Antibody Fv design against a secreted protein

An arginine on one of the target's helices stood at the center of this site, surrounded by acidic side chains from the antibody. The target was a secreted protein, or possibly one domain of it, and the binder was an Fv. All structures and effects on binding described here came from computational prediction, not laboratory measurement.

Target sequence: MTTYVITIPGTFLRDPSDDVRSALVRLLRPADPHHTSLGQQEDLDLLTVNDDNTFSIRLEVTADDSRNAEEDAKRTAASALREAGFAPDEAPLGPATVTGIDNQA

Starting Fv: VH: EVQLVQSGAEVKKPGESLRISCKGSGYTFNLPPIEWVRQMPGKGLEWMGDIPLLISSTNYSPSFQGHVTISADKSISTAYLQWSSLKASDTAMYYCARDDYSGTIALAYWGQGTLVTVSS VL: DIVMTQTPLSLPVTPGEPASISCKSSQSLGGDDDPIQYLTWYLQKPGQSPQLLIYWASDRASGVPDRFSGSGSGTDFTLKISRVEAEDVGVYYCQNELTKTPTFGQGTKLEIK

In silico complex, binder last:
């Protein structure tokens, strides 16, 4: 098992309110990359929302390989968005990408 | 254990009002949306709408917009489906359902159903 | 709204034989920028509430036997039962989970003949 930092890009096609953004952060906090050495060293934010309504979600995921980590991270992001009231076509996600690997014991 | 328990069967006349309930237990009610599904006698499933409990906006199927009201009372973990004026065509089984917290985006938990009969 | 079309509407099967149910959507359920296929399968056994079988076109829900499998992408999806058992009788529904209006197919009634 290896700990990965996975970045999932997306776009809000329905504007998130401040309450919705806060709810997304609370839903995703257990996978906050600030729990990894890489996340702390790089100061990686869990959720970044840009002025054009694009966003990035960054998650810590422990998995057997990078492909499983990407799939698990995307499932977590998709589930959080659904719980926050977004249908998949209201906040479409792009491909998940490994952006960090934490090998420290 | 996650459970959705719905209110009992109803027999009503056209023009009467009705509110049926769906009480959740075994989870934090205020996170996953509660969804309502109609099944007319001998017919298939129809999605009616949902209430995402983290936001104040309720979503409706176009077929049900303006005909029903979906609401919730988070203090007692209960969602509601209500009509101000029932029609005979509202005779159906009504289910509430919700997603599984464990990462599925699908209706993993279903109530037992509430049979509503509207006849003159 | 996305129209979900199931075939066949009635499926008589002999126990131990395979079964296959088709679901077609009027629009793609997986986008170019989102490779997930937002198609779900449910079973409603006689006199029961619906139960989740397959989500994201191919992932089995917890407790669902491995004789059930889902496949497909875009607009064409299939549910397969490798060997039908008596407990599998009921009505199978596909559902679009992509949009704000997650519409159901009309259902496929599986019966033992």
């Amino acid at each position: 098992m290896t700990t990965y930092v996975i970045t999932i890009p997306g776009t809000f096609l329905r504007d998130p309110s401040d309450d919705v953004r806060s709810a997304l952060v609370r839903l995703l906090r257990p996978a906050d990359p600030h729990h990894t050495s890489l996340g702390q060293q790089e100061d990686l934010d869990l959720l970044t929302v840009n002025d054009d309504n694009t966003f990035s979600i960054r998650l810590e995921v422990t998995a057997d390989d990078s492909r499983n980590a990407e799939e698990d991270a995307k499932r977590t992001a998709a589930s959080a968005l659904r719980e926050a009231g977004f249908a998949p076509d209201e906040a479409p996600l792009g491909p998940a990408t490994v952006t960090g690997i934490d090998n420290q014991a | 254990e996650v459970q959705l328990v719905q209110s009992g069967a109803e027999v009503k006349k056209p023009g009467e009002s009705l509110r049926i309930s769906c009480k959740g237990s075994g989870y934090t009610f205020n996170l996953p949306p509660i969804e309502w599904v109609r099944q007319m006698p001998g017919k298939g499933l129809e999605w009616m709408g949902d209430i995402p409990l983290l936001i104040s906006s309720t979503n409706y199927s176009p077929s049900f917009q303006g005909h029903v009201t979906i609401s919730a009372d988070k203090s007692i973990s209960t969602a509601y489906l209500q009509w101000s004026s029932l029609k005979a065509s509202d005779t159906a089984m009504y289910y509430c359902a919700r997603d599984d917290y464990s990462g599925t985006i699908a209706l993993a938990y279903w109530g037992q159903g509430t049979l509503v009969t509207v006849s003159s | 709204d996305i129209v979900m079309t199931q075939t066949p509407l009635s499926l008589p099967v002999t126990p131990g034989e395979p079964a296959s149910i088709s679901c077609k959507s009027s629009q793609s359920l997986g986008g170019d920028d989102d490779p997930i296929q937002y198609l779900t399968w449910y079973l409603q056994k006689p006199g029961q509430s619906p139960q989740l079988l397959i989500y994201w076109a191919s992932d089995r829900a917890s407790g669902v036997p491995d004789r059930f499998s889902g496949s497909g992408s875009g607009t064409d999806f299939t549910l397969k039962i490798s060997r039908v058992e008596a407990e599998d009788v009921g009505v199978y529904y596909c559902q679009n989970e992509l949009t704000k209006t997650p519409t159901f197919g009309q259902g496929t009634k599986l019966e033992i003949k």

Numbering is sequential along each chain, not by an antibody scheme. Binder residues are marked heavy-chain or light-chain, and unmarked residues belong to the target.

The arginine, R82, began in salt bridges with heavy-chain E35, D50 and D99. The heavy chain also covered neighboring E83 and reached V20 and A23. The light chain met basic K74 and R75 on one side, and P88, D89 and E90 on the other. Each step mutated the baseline, the best design up to that point.

Step 1. When heavy-chain G103H and light-chain I36K were modeled together, the complex was greatly destabilized. Light-chain I36, in CDR-L1, had packed against K74, while heavy-chain G103, in CDR-H3, had grazed R75. The variant had no reliable placement on the target. A lysine facing this basic patch probably met repulsion, though the histidine's bulk may also have contributed.

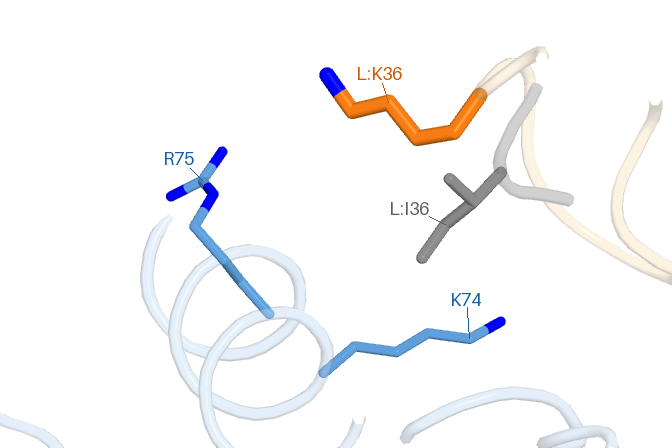
Light-chain I36K beside K74 and R75, with the old side chain gray, the new one orange and target residues blue. The close-ups each come from a single predicted structure, whose polar contacts are dashed; the text goes by what most predictions agree on, which may be fewer bonds.

Step 2. Heavy-chain E35W/Y101K rendered the binder far less sticky in the prediction. Heavy-chain E35 had paired with R82, and heavy-chain Y101 had rested on E83. No dependable binding mode emerged. Replacing an arginine's charge partner with a large neutral ring was a plausible cause, but its effect could not be separated from the lysine's.

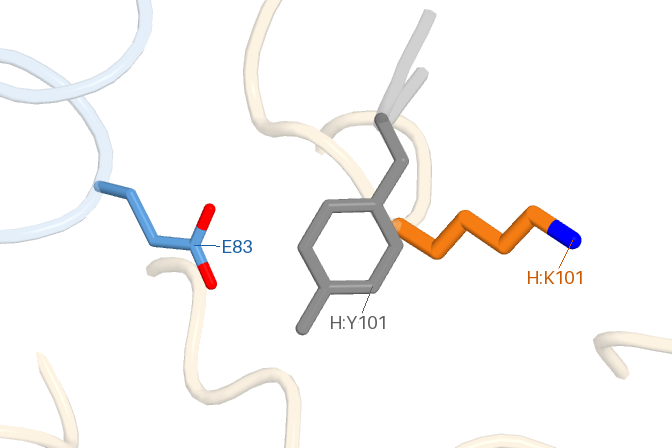
Heavy-chain Y101K near E83.

Step 3. With heavy-chain P32H, the predicted association deteriorated. The CDR-H1 proline had made no consistent contact, whereas the histidine hydrogen-bonded to E83. However, heavy-chain D99 now lay close to E83 as well. Repulsion between those carboxylates, or the loss of proline's backbone restraint, may have outweighed the new bond in this background.

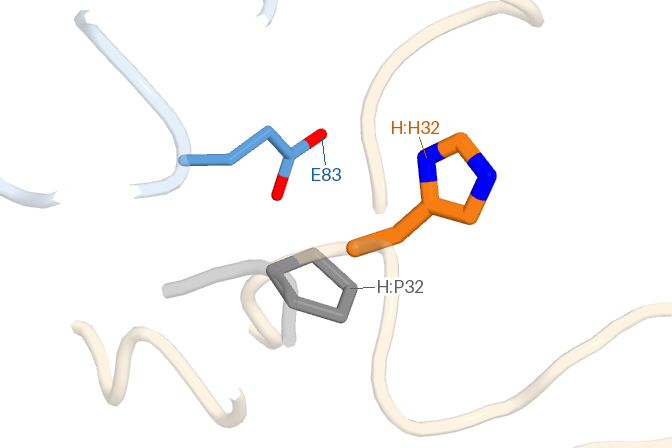
Heavy-chain P32H near E83.

Step 4. Light-chain L98G moved predicted binding in neither direction. The CDR-L3 leucine had packed on D89 and formed a backbone-to-backbone hydrogen bond with it, while glycine only brushed P88 and D89. Light-chain K100 traded its E90 salt bridge for a backbone hydrogen bond to D89. Heavy-chain Y101 gained packing on L27, and heavy-chain G103 a backbone hydrogen bond to S79. These gains may have offset the losses.

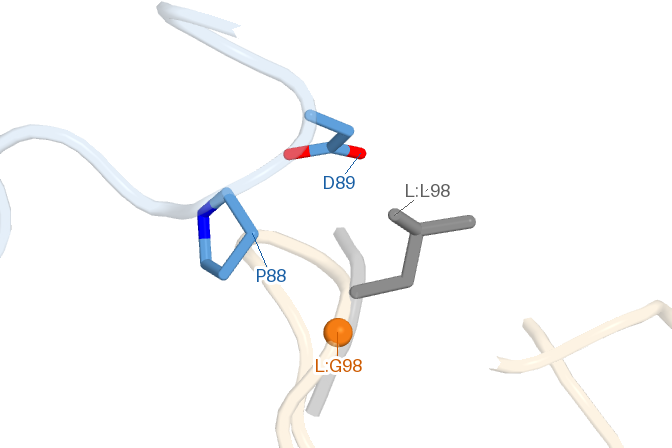
Light-chain L98G beside P88 and D89.

Step 5. Light-chain D59E registered as essentially no change from the baseline in the model. Both aspartate and glutamate at this CDR-L2 position formed a salt bridge with R75. The long, flexible arginine could apparently accommodate either reach.

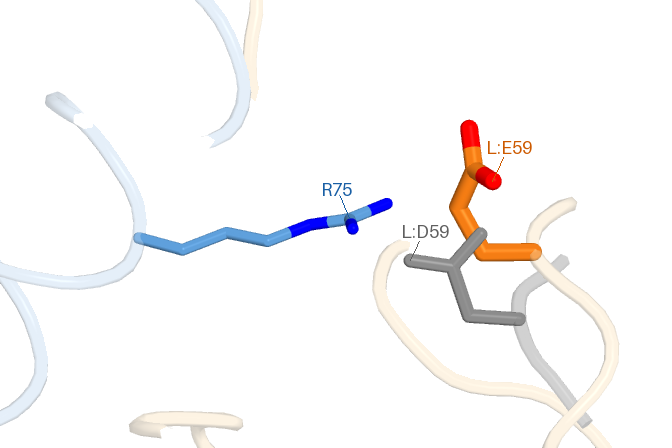
Light-chain D59E beside R75.

Step 6. Light-chain E97L made the binder superior to the baseline in predicted binding and was carried forward. The CDR-L3 glutamate had only skimmed P88, and the leucine lightly touched both P88 and R82. Light-chain Y38 gained packing on A78, while heavy-chain D99 lost its bridge to R82. These contacts did not clearly explain the gain. One possibility was that an unpaired carboxylate had been costly to shield from water, a cost leucine avoided.

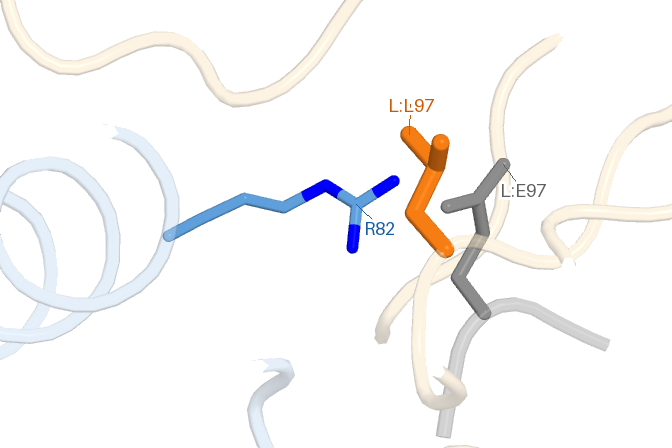
Light-chain E97L near R82.

Step 7. When heavy-chain P52G and light-chain D34T/D59E/T99K were modeled, the complex was severely destabilized. Heavy-chain P52 had sat against G85, light-chain D34 and D59 had paired with K74 and R75 respectively, and light-chain T99 had packed on D89. The variant's position could not be established. Light-chain D59E had been neutral alone, so suspicion fell on a loosened CDR-H2, the lost partner for K74, or the added lysine.

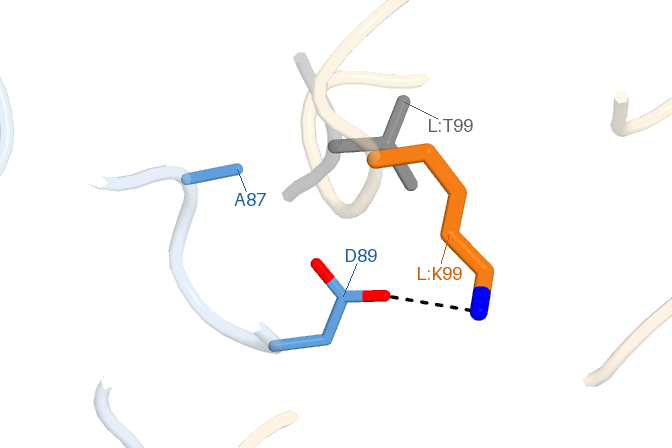
Light-chain T99K near A87 and D89.

Step 8. Heavy-chain P32H/Y101G with light-chain D33N/I36D made the binder stickier in the prediction and became the baseline. Light-chain D36 replaced hydrophobic packing on K74 and R75 with salt bridges to both, despite lying near acidic E71. Light-chain position 33 had no consistent contact before or after. Heavy-chain H32 again hydrogen-bonded to E83, while heavy-chain G101 gave up the tyrosine's packing on L27 and E83. Heavy-chain L31 and L54 gained packing on R26, and heavy-chain D99 on E83, though light-chain Y38 left A78. Charge pairing was an attractive explanation, and removing the tyrosine may have helped accommodate a histidine that had been unfavorable alone. Neither effect was isolated.

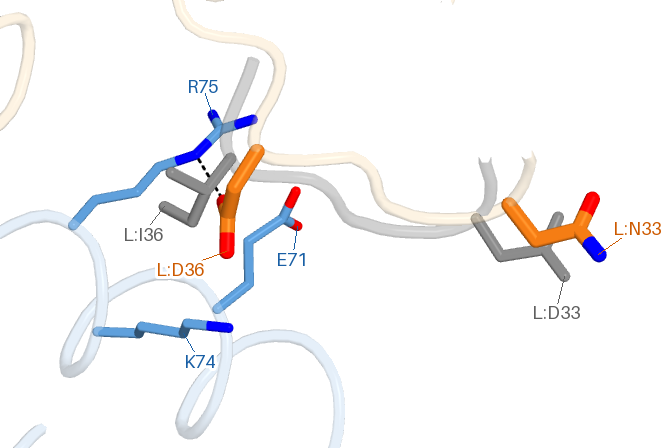
Light-chain I36D/D33N with E71, K74 and R75.

Step 9. With heavy-chain I55T, the predicted association held. Threonine, which is also branched at its beta carbon, preserved the CDR-H2 isoleucine's packing on D19 and V20. Elsewhere, R82 lost its salt bridge with heavy-chain E35 but gained hydrogen bonds to the backbone of light-chain L97 and T99, which may have compensated.

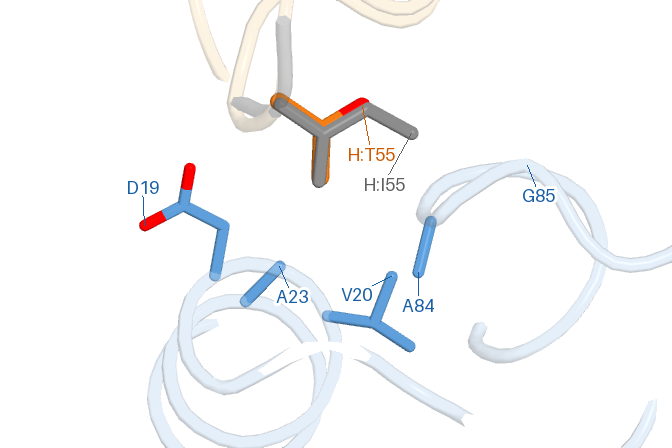
Heavy-chain I55T among D19, V20, A23, A84 and G85.

Step 10. Light-chain P35D/D36Q/W56S/T99R sent predicted binding sharply downward. Light-chain P35 had packed on E71 and made a backbone hydrogen bond to R75, light-chain D36 had bridged K74 and R75, and light-chain W56 had lain against R75. Light-chain T99 had contacted D89. No trustworthy complex resulted. Altering so much of R75's surroundings at once was a likely cause, although the new arginine could not be excluded.

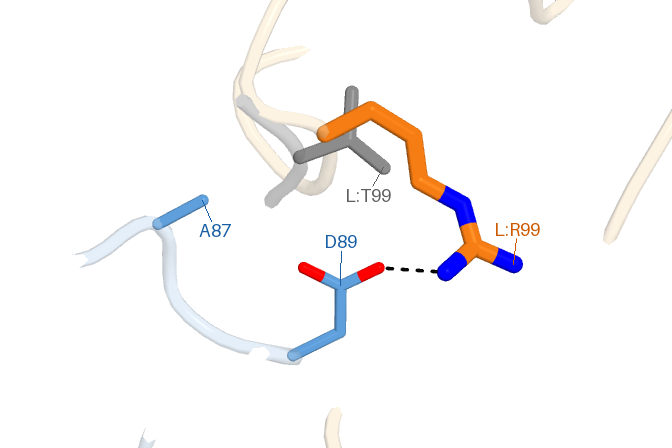
Light-chain T99R near A87 and D89.

Step 11. Heavy-chain L31Y/G103R came out level with the baseline in the model. The tyrosine kept the leucine's packing on L27 but not on R26, which heavy-chain L54 also released. The arginine, like the glycine, only grazed R75 and S79. Heavy-chain D50 gained a bridge to R82, and heavy-chain S56 and G101 gained backbone hydrogen bonds to D19 and S79 respectively. Heavy-chain position 103 could therefore accept a large side chain, which pointed back to the light-chain lysine as the likelier problem in step 1.

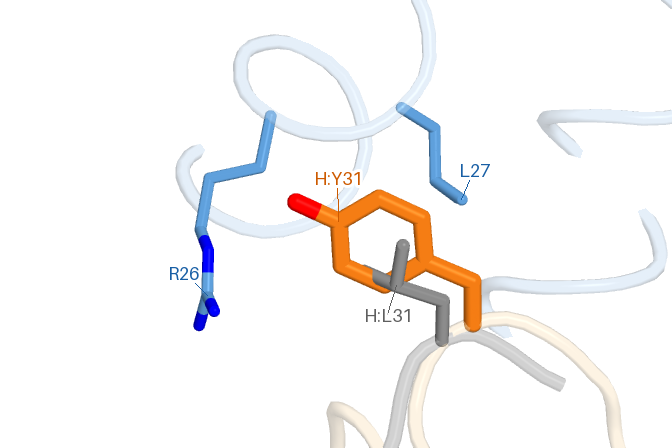
Heavy-chain L31Y beside R26 and L27.

Step 12. Heavy-chain P52S/D99T with light-chain D36E/Y38K made the binder far inferior to the baseline in predicted binding. The original residues had contacted G85, E83, the K74/R75 pair and P88, in that order, and the variant could not be placed with any certainty. The glutamate preserved its charge, but the lysine exchanged an aromatic surface suited to proline for a positive charge near a basic helix. As in step 7, heavy-chain P52 was also lost, so the cause remained unassigned.

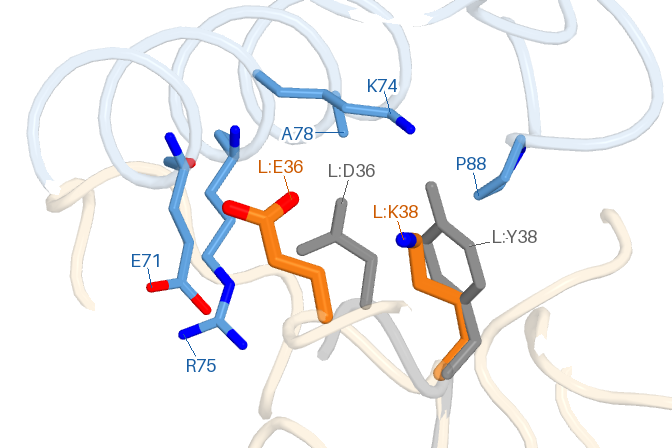
Light-chain D36E/Y38K, laid onto the earlier design's pose, with E71, K74, R75, A78 and P88.

Step 13. When heavy-chain T28Y/G103E/I105W and light-chain D36Y were modeled, the complex was strongly destabilized. Heavy-chain T28 had been marginal at R26, and heavy-chain G103 at R75, T76 and S79. Heavy-chain I105 had packed on R82, and light-chain D36 had paired with K74 and R75. No credible arrangement was found. Tryptophan may have crowded the center of the site, while the light-chain tyrosine removed a charge partner for the basic patch.

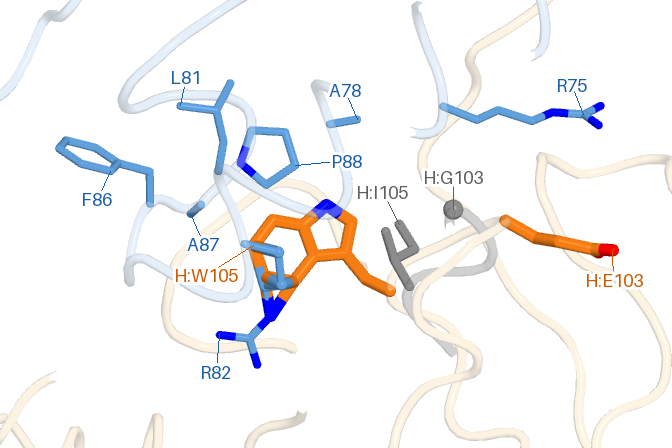
Heavy-chain I105W/G103E near R75, A78, R82 and P88.

Step 14. Heavy-chain P33K with light-chain K100S rendered the binder stickier in the prediction, and the pair was carried forward. The proline had packed on E83. The lysine packed on both R82 and E83 and made a backbone hydrogen bond to E83, despite sharing R82's charge. Light-chain K100 had by now been lying near R14, and serine removed that like-charge pairing while only brushing A87, D89 and E90. Heavy-chain H32 gained packing on E83 as heavy-chain D99 lost it, heavy-chain S102 gained a backbone hydrogen bond to S79, and heavy-chain I105 gained packing on A78. Either mutation could have driven the improvement.

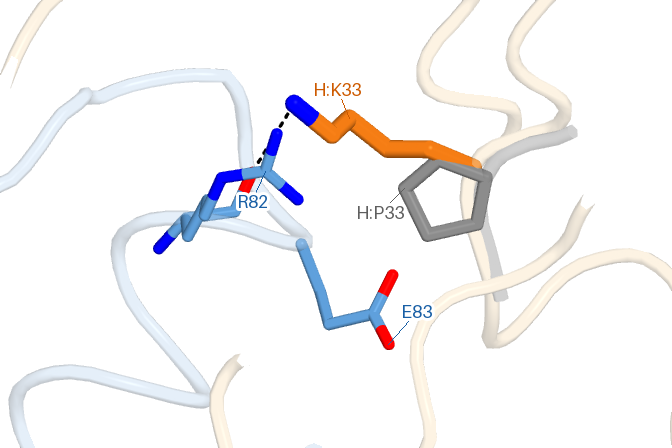
Heavy-chain P33K beside R82 and E83.

Step 15. With heavy-chain E35W alone, the predicted association deteriorated. Tryptophan packed on R82 in place of the glutamate's salt bridge. Heavy-chain D99 also lost its bridge to R82, heavy-chain P52 left G85, and heavy-chain S102 lost its bond to S79. A restored bridge from light-chain D36 to K74 and hydrogen bonds from R82 to the CDR-L3 backbone apparently did not compensate. Because losing the glutamate's bridge had been tolerated in step 9, the ring's bulk probably mattered as well as the missing charge.

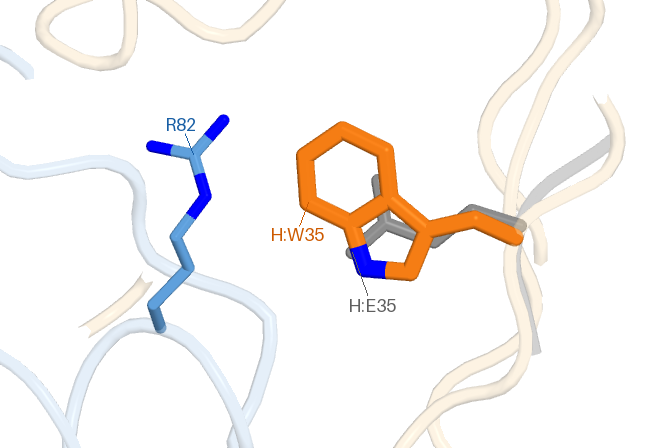
Heavy-chain E35W beside R82.

Step 16. Heavy-chain I55T with light-chain T99S shifted predicted binding neither up nor down. The heavy-chain threonine again maintained packing on D19 and V20, and heavy-chain P52 gained contact with A84. The light-chain serine exchanged packing on D89 for slight contact with A87 and D89. Both positions seemed to tolerate a smaller residue.

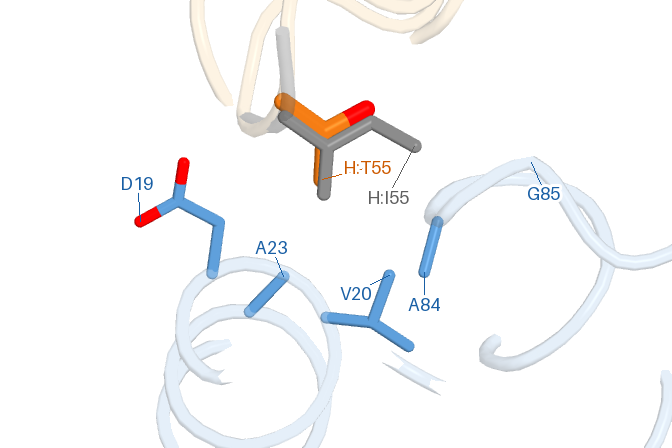
Heavy-chain I55T with D19, V20, A23, A84 and G85.

Step 17. Light-chain T99A amounted to no appreciable change from the baseline in the model. Like serine, alanine only skimmed A87 and D89. The threonine's hydroxyl and its packing on D89 thus appeared to contribute little.

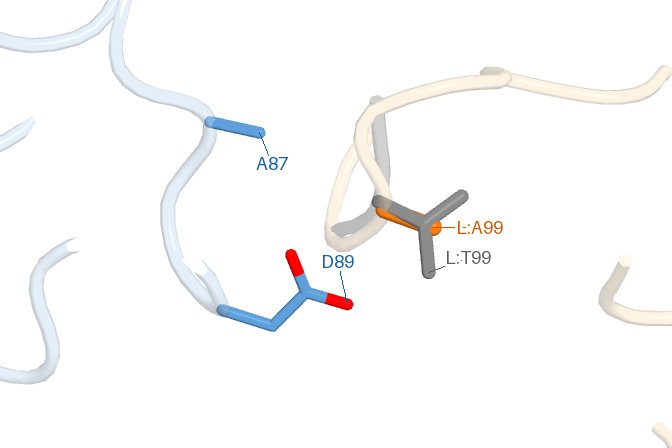
Light-chain T99A near A87 and D89.

Step 18. Heavy-chain D99N with light-chain D36S/Y38G/S100G made the binder inferior to the baseline in predicted binding. The asparagine turned a like-charge approach to E83 into a hydrogen bond but gave up the R82 salt bridge. Light-chain S36 and G38 lost the contacts with R75 and P88, while light-chain position 100 stayed peripheral. Heavy-chain K33 lost packing on E83, heavy-chain P52 left G85, and the backbone bond to S79 passed from heavy-chain S102 to T104. The accumulated losses probably outweighed the relief at E83.

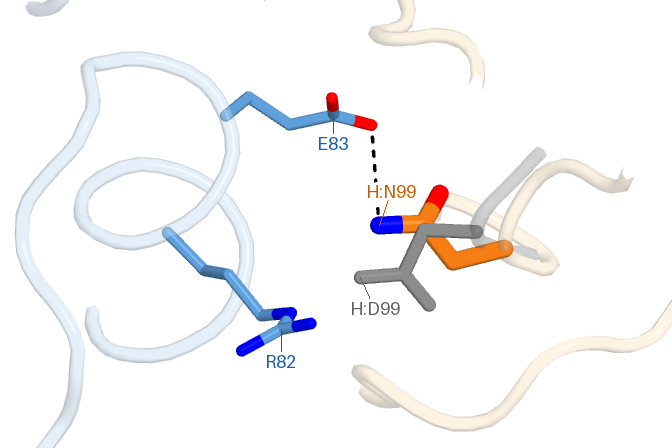
Heavy-chain D99N beside R82 and E83.

The best design was the one from step 14, carrying heavy-chain P32H/P33K/Y101G and light-chain D33N/I36D/E97L/K100S. Its predicted binding was far better than that of the starting Fv, and its interface was modeled with confidence.

Final Fv: VH: EVQLVQSGAEVKKPGESLRISCKGSGYTFNLHKIEWVRQMPGKGLEWMGDIPLLISSTNYSPSFQGHVTISADKSISTAYLQWSSLKASDTAMYYCARDDGSGTIALAYWGQGTLVTVSS VL: DIVMTQTPLSLPVTPGEPASISCKSSQSLGGDNDPDQYLTWYLQKPGQSPQLLIYWASDRASGVPDRFSGSGSGTDFTLKISRVEAEDVGVYYCQNLLTSTPTFGQGTKLEIK

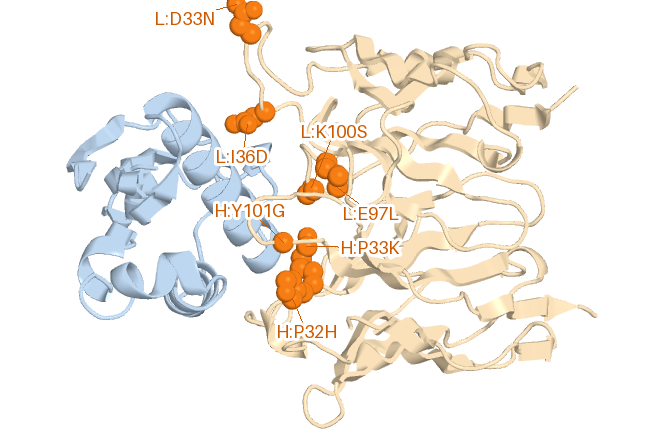
The whole final complex, with the target pale blue, the binder pale orange and the side chains that differ from the start as orange spheres.

The predictions favored a binder organized around R82 and R75. At R82, they favored acidic partners at heavy-chain 35 and 99, with aliphatic heavy-chain I105 alongside and leucine in place of glutamate at light-chain 97. Neighboring E83 was engaged by heavy-chain H32 and K33, though the histidine was unfavorable alone and succeeded only with other mutations. At R75, they favored aspartate at light-chain 36 and either acid at light-chain 59, with light-chain P35 and W56 completing the contact.

Around these charged centers, the favored design kept heavy-chain P52 on G85, light-chain Y38 on P88, heavy-chain L31 and L54 on L27, and CDR-H3 backbone hydrogen bonds to S79. Heavy-chain 55 and light-chain 98 and 99 accepted smaller residues without predicted gain.

The clearest single change to avoid was tryptophan at heavy-chain 35. Variants that put a non-acidic replacement at light-chain 36, replaced heavy-chain P52 or light-chain Y38, or put a long basic residue at light-chain 99 also fared poorly in the predictions. Those changes always came in combinations, so each remained a caution rather than an established cause.